Interviewer: The target is ribonuclease VapC22: MQNINNGLVLDTHVLLWSLLQPEELSEQIKHKINLAQENSQLFLSSISLWEIAILNFKKRINIYKPIKDFLNSITNINGLSIKDISPEIAAESISLMDDFHGAPADRIIVATVKCLGATLLTRDQKILNWAKLGHIKSISI

The starting nanobody is: QLQLVESGGGLVQAGGSMRLSCAASRNIALYEMGWHRQAPGKQRELVAKIKGIFKSYADSVKGRFTISRDNTKNTVYLQMNSLKVEDTAVYYCAADNIESTDEYWGQGTQVTVSS

Predicted structure:
């Protein structure tokens, strides 16, 4: 059996659009996310929880409940698995080829995608361009 | 401030189908919408919910019920297929603001499944 794509990793902004601004996602993308969710093949890096906390701290998003409760509600979404930063993921994040020049959070997310053999959903053009060199599978939203 | 009005309930034979609607008085995009039910003598239980694009279901209804919403009509639906007598209950629509602690409930609609 060929090694198949082992699910979808949402980057931080795709998760936030999925929750708060679903109109920013095409019907095709919504369908892909829902299908992955139904098969328990939808993933989020734990670093994205930290990024959301920072966005709220900087008032880039407005959460009027305790941020811990908001983050807990994300971890409780059925069919979404939170992937912690394992030793393998941490090591991979610093060995990315072809001059990947992303922020620490981007490196962790990309390393998570690579270690899972999954596909990344993102709008980040720098990550998409780097991925096209063959490093990971990605879908532009 | 958000008003929820359920409709579509009634009497249906076992094995049949029914669609419930929940009309909201304003935009629901930032709300987790849910269907709960309460059978006579039982506690109210979650049946299905939708948060953003993410859906979830109670084990007892998976594969038979589908939650959906139409944000342009401010309406949430529960499509109920392969109905069983044990699905008999009052069904309530609930809205829970994703960004705050606001919570709202509808008045309920009776669903009766006869054998």
């Amino acid at each position: 059996m060929q090694n198949i794509n082992n699910g979808l990793v949402l980057d931080t902004h795709v998760l936030l659009w999925s929750l708060l601004q679903p109109e920013e996602l095409s019907e095709q993308i919504k369908h892909k996310i829902n299908l992955a969710q139904e098969n328990s093949q939808l993933f989020l890096s734990s670093i994205s929880l930290w990024e959301i906390a920072i966005l709220n701290f900087k008032k880039r998003i407005n959460i009027y409940k305790p941020i811990k409760d908001f983050l807990n509600s994300i971890t409780n979404i059925n069919g979404l698995s939170i992937k912690d930063i394992s030793p393998e993921i941490a090591a991979e994040s610093i060995s990315l080829m072809d001059d990947f020049h992303g922020a620490p959070a981007d490196r962790i997310i990309v390393a998570t995608v690579k270690c899972l053999g999954a596909t990344l959903l993102t709008r980040d053009q720098k990550i998409l361009n780097w991925a096209k060199l063959g490093h990971i599978k990605s879908i532009s939203i | 401030q958000l008003q929820l009005v359920e409709s579509g309930g009634g009497l249906v034979q076992a094995g049949g189908s029914m669609r419930l609607s929940c009309a909201a008085s304003r935009n629901i995009a930032l709300y987790e919408m849910g269907w709960h039910r309460q059978a006579p003598g039982k506690q109210r239980e979650l049946v299905a919910k939708i948060k953003g694009i993410f859906k979830s279901y109670a084990d007892s209804v998976k594969g038979r019920f589908t939650i959906s919403r139409d944000n342009t009509k401010n309406t949430v639906y529960l499509q109920m297929n392969s109905l069983k007598v044990e699905d008999t209950a009052v069904y309530y629509c609930a809205a829970d603001n994703i960004e705050s602690t606001d919570e709202y409930w509808g008045q309920g609609t009776q669903v009766t499944v006869s054998s």

Designer: All structures and binding changes here are computed by a model, not measured.

Interviewer: Numbering each chain sequentially, what do the binder swaps I53L and S100F do?

Designer: I53, in CDR2, lies against target S18, K30 and I33, and its backbone hydrogen-bonds to S18 and N34. S100, in CDR3, grazes target Y64 and K65. The design is predicted to bind much more weakly. No reliable pose emerges, so contacts cannot explain why.

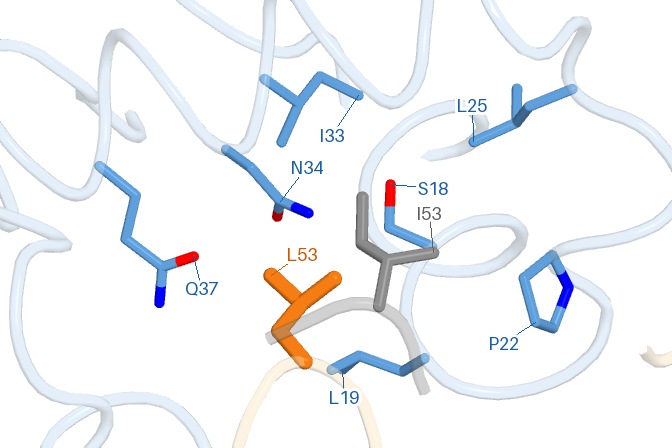
I53L near target S18, I33 and N34, with the old side chain gray, the new one orange and target residues blue. The close-ups each come from a single predicted structure, whose polar contacts are dashed; the text goes by what most predictions agree on, which may be fewer bonds.

Interviewer: What about K51T with I98R?

Designer: K51 touches target L19 and hydrogen-bonds to S73, while I98 touches target L20 and bonds through its backbone to K65. The predicted effect is negative. Threonine hardly reaches L19, arginine finds no stable partner, and binder E99 loses its backbone bonds. A shorter reach and a charge beside leucine may both hurt.

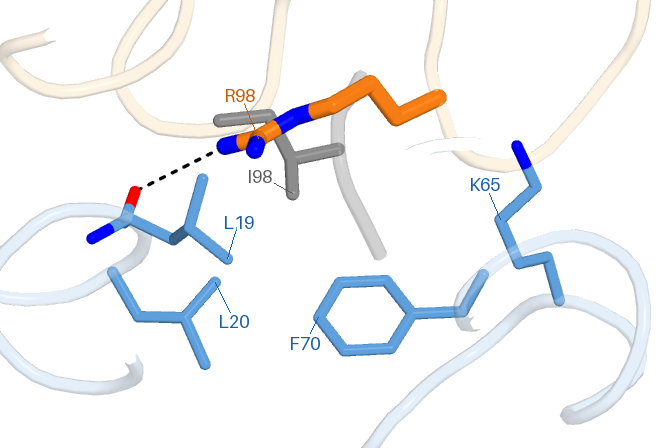
I98R near target L19, L20, K65 and F70.

Interviewer: And A29T with N97S?

Designer: A29, in CDR1, brushes target L19, and N97 brushes target K65. This design is predicted to bind more tightly and becomes the parent sequence. Binder T29 and I53 now meet target P22, and binder I98 reaches target F70, while S97 stays peripheral. The added nonpolar contact probably helps.

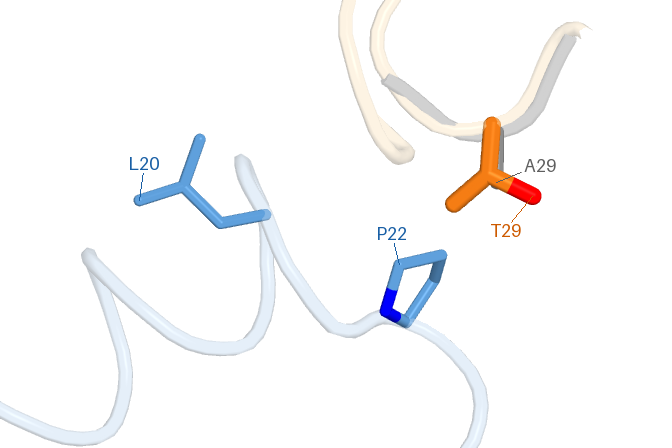
A29T beside target L20 and P22.

Interviewer: How do K51R and E99V fare?

Designer: K51 meets target L19 and S73; E99 rests on target Y64 and pairs with the backbone of Y64 and K65. The swaps are computed to be favorable and are carried forward. R51 adds packing and a hydrogen bond to the backbone at target S73. V99 keeps the pairing and adds target I63, which plausibly suits a nonpolar neighbor. Either swap could be responsible.

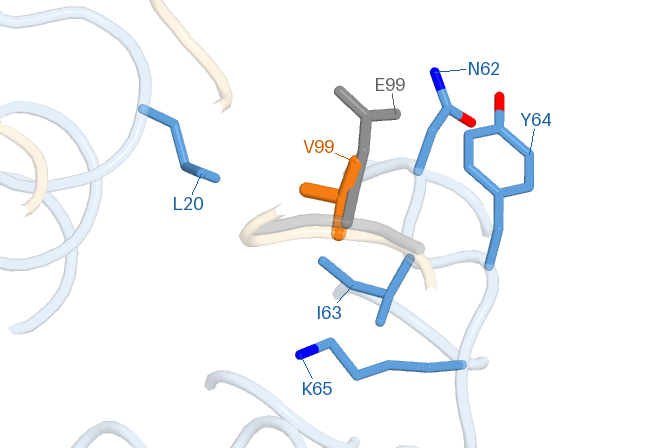
E99V beside target I63, Y64 and K65.

Interviewer: What happens with L30W and V99D?

Designer: L30 sits on target L20, and V99 lies along target I63 to K65. Binding is predicted to be weaker. W30 spreads onto target I63, Y64 and F70. D99 forms a salt bridge with target K65, but gives up the backbone pairing and approaches the negatively charged D69. Those costs may outweigh the gains.

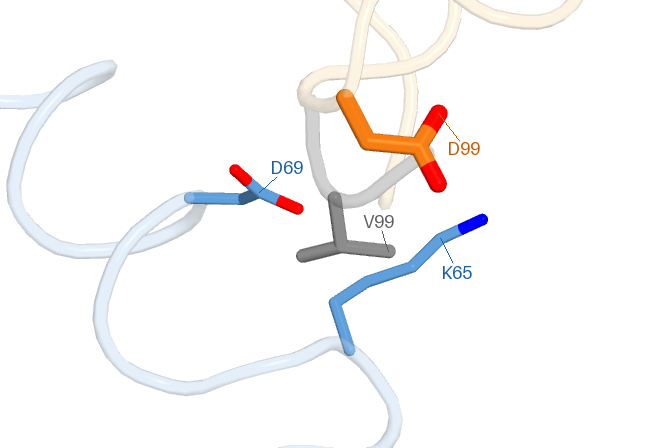
V99D near target K65 and D69, with the old binder overlaid on the new pose.

Interviewer: And R51S with F54V?

Designer: R51 engages target L19 and S73, and F54 nestles among target L15, S18, L19, Q37, L42 and I77. The predicted effect is strongly negative. S51 makes only glancing contact, and V54 retains just I77. The smaller side chains probably leave this largely hydrophobic surface poorly covered.

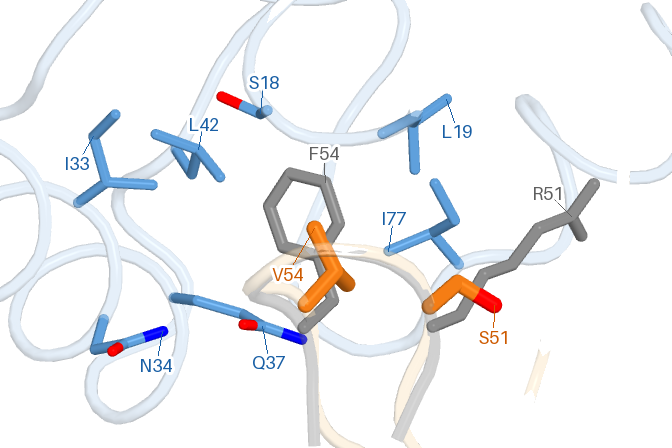
F54V and R51S near target L19, Q37, L42 and I77.

Interviewer: What of R51F with I53Y?

Designer: R51 hydrogen-bonds to target S73, and the I53 backbone to target S18 and N34. This pair is computed to be unfavorable. F51 touches target L19, S73 and I77, and Y53 touches P22 and K30, but those hydrogen bonds disappear. The rings may be too bulky for the loop to sit closely.

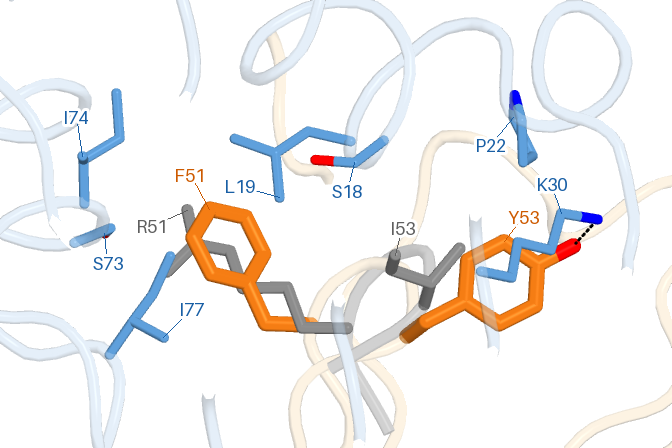
I53Y and R51F near target L19, P22, K30, S73 and I77.

Interviewer: How about F54Y and T101L?

Designer: F54 occupies the patch around target L15 and L42, while T101 skims target K65. The design is predicted to bind more weakly. Y54 hydrogen-bonds to target S18 but leaves L15, L101 leans on target K65, and binder R51 loses its bond to the S73 backbone. A hydroxyl may be a poor match for so nonpolar a patch.

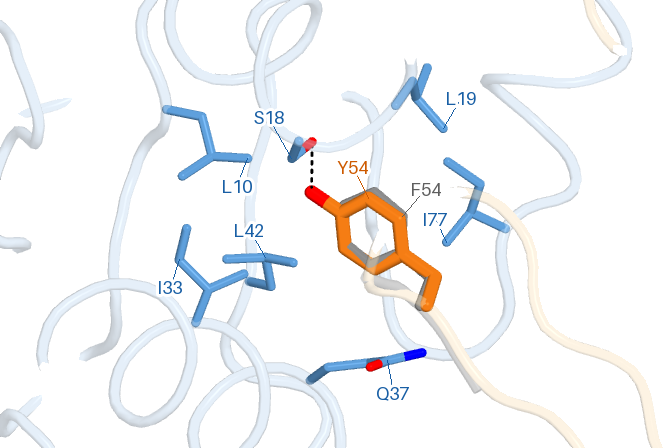
F54Y among target S18, L19, I33, L42 and I77.

Interviewer: What do G52A and V99I do?

Designer: G52 lightly touches target S18 and L19; V99 contacts target I63 to K65. The combination is computed to be highly unfavorable. I99 keeps valine's contacts. A52 presses on L19, while binder I53 loses its backbone bond to S18 and F54 loses target L15. The added methyl may displace CDR2.

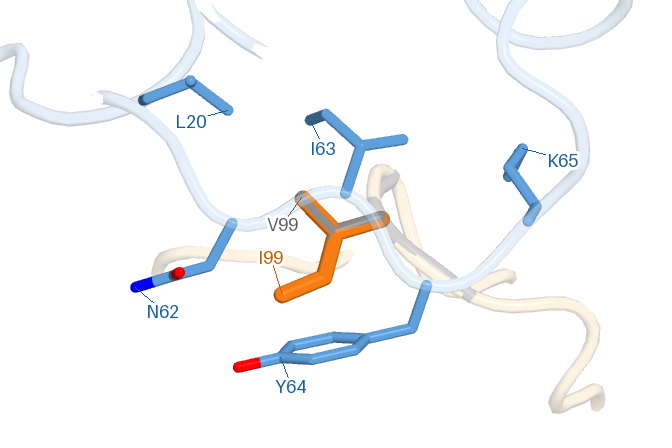
V99I beside target I63, Y64 and K65.

Interviewer: And G52S with S97A?

Designer: G52 skirts target S18 and L19, as S97 does target K65. Predicted binding is much weaker. A97 remains marginal. S52 touches L19 and bonds to the S18 backbone, but binder I53 loses its backbone bonds and F54 again leaves target L15. Similar losses with different accompanying swaps suggest that position 52 has no room for a side chain.

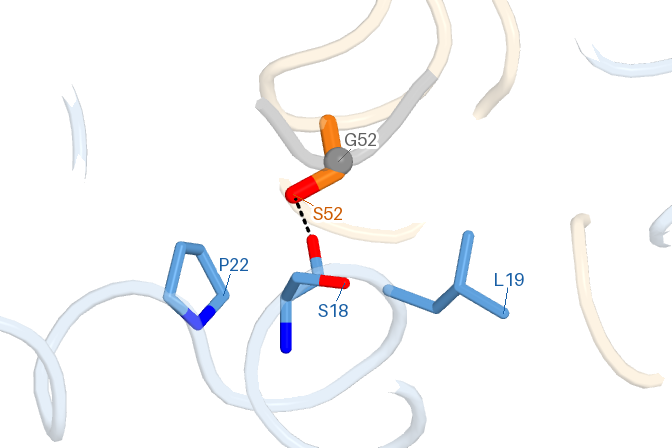
G52S near target S18, L19 and P22.

Interviewer: What comes of K55N with S100I?

Designer: The K55 backbone bonds to target Q37, and S100 grazes target Y64 and K65. The predicted effect is negative. N55 keeps its bond. I100 settles on Y64, while binder V99 loses that contact and I98 loses its bond to K65, so isoleucine may crowd its neighbors.

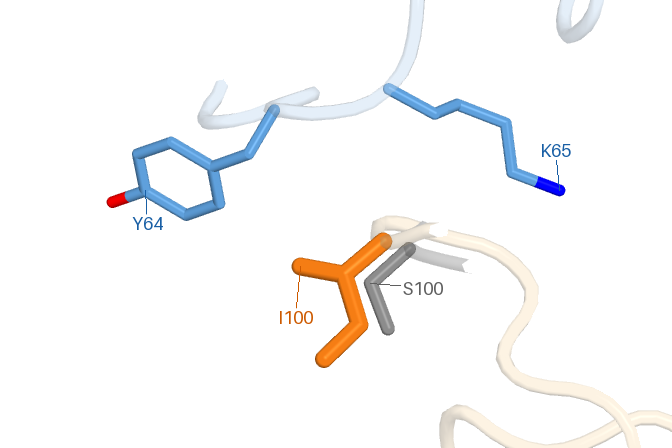
S100I beside target Y64 and K65.

Interviewer: How do R51M and I53V fare?

Designer: R51 contacts target L19 and S73; I53 lies against target S18, P22, K30 and I33. The design is predicted to bind more tightly and becomes the parent sequence. M51 trades the S73 bonds for packing against target L19 and I77. V53 loses I33 but keeps its backbone bonds. Flexible, nonpolar methionine plausibly suits its hydrophobic neighbors, though neither swap appears alone.

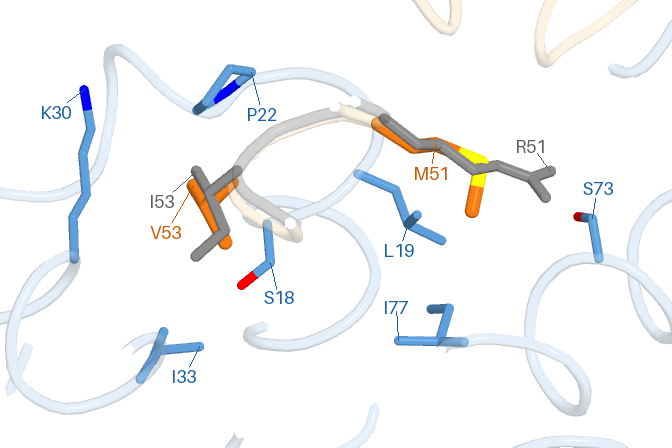
I53V and R51M near target S18, L19, P22, K30 and I77.

Interviewer: And S56T with S100A?

Designer: S56 scarcely reaches target N78, and S100 is similarly loose beside target Y64 and K65. Predicted binding is essentially unchanged, so the parent sequence stays. T56 rests on N78, and A100 remains peripheral. These edge positions seem to contribute little.

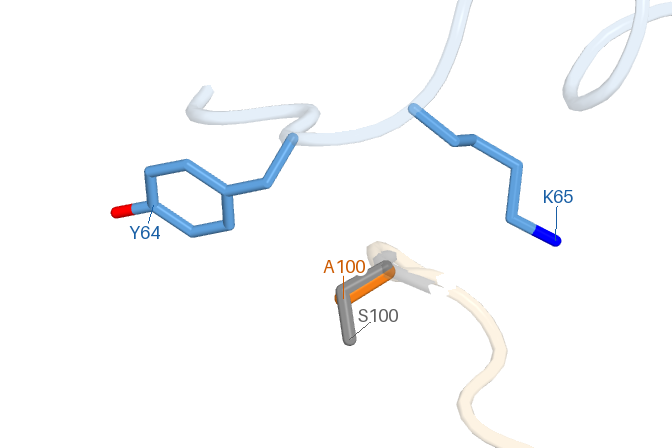
S100A beside target Y64 and K65.

Interviewer: What about V53I with S100G?

Designer: V53 touches target S18, P22 and K30, while S100 skims target Y64 and K65. The predicted effect is about neutral, and neither swap is kept. I53 exchanges P22 for target I33, binder F54 loses target L10, and G100 makes little contact. Isoleucine and valine may be comparable because both preserve the backbone bonds.

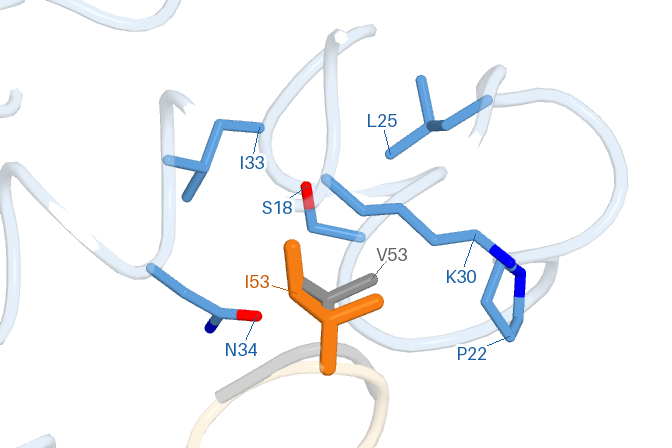
V53I near target S18, P22, K30, I33 and N34.

Interviewer: And V53I with I98M?

Designer: V53 starts from the same contacts, and I98 lies on target L20 and F70. The design is predicted to bind about as tightly as the parent sequence, which stays. I53 behaves as before, M98 shifts to target L19 while retaining its backbone bond to K65, and binder M51 gains target S73. One set of contacts apparently replaces another.

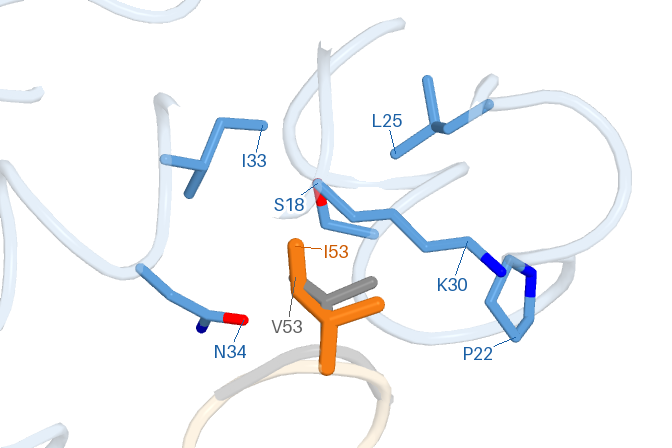
V53I beside target S18, P22, K30 and I33.

Interviewer: What do K55R and S100G do?

Designer: K55 bonds to target Q37, and S100 brushes target Y64 and K65. Computed binding hardly changes, and the parent sequence stands. R55 and G100 reproduce those contacts. The Q37 bond uses the binder's backbone, which probably explains why arginine serves as well as lysine.

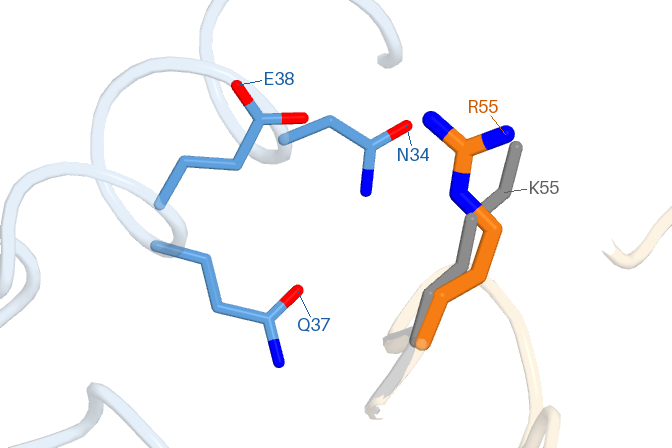
K55R near target N34, Q37 and E38.

Interviewer: Which design ranks best overall?

Designer: The one carrying A29T, K51M, I53V, N97S and E99V, which is predicted to bind much more tightly than the start and has a confidently modelled interface: QLQLVESGGGLVQAGGSMRLSCAASRNITLYEMGWHRQAPGKQRELVAKIMGVFKSYADSVKGRFTISRDNTKNTVYLQMNSLKVEDTAVYYCAADSIVSTDEYWGQGTQVTVSS

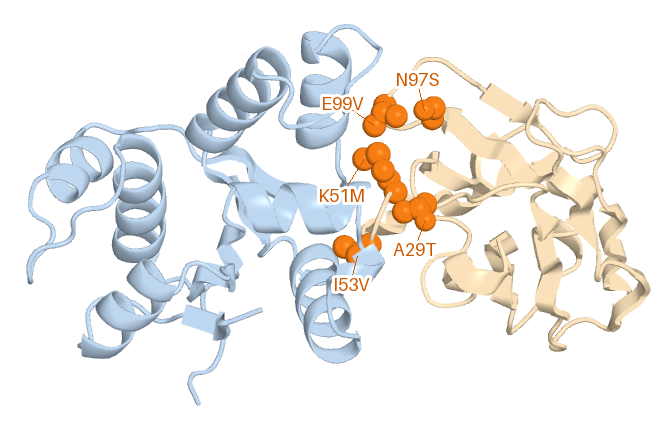
The final complex, with the target pale blue, the binder pale orange and side chains that differ from the start as orange spheres.

Interviewer: What does this target want from a binder?

Designer: The predictions favor nonpolar packing around intact backbone hydrogen bonds, although paired swaps make individual preferences inferences. In binder CDR2, they favor a long, flexible side chain such as methionine at 51, glycine at 52, beta-branched valine or isoleucine at 53, and phenylalanine at 54 against target L15, L19, L42 and I77.

In CDR3, they favor isoleucine or methionine at 98, and valine at 99 paired with the backbone of target Y64 and K65. In CDR1, T29 and L30 cover target P22 and L20.

They argue most strongly against adding a side chain at binder position 52. They also disfavor short residues at 51, leucine or tyrosine at 53, a smaller or more polar residue at 54, arginine at 98, aspartate at 99 and bulk at 100.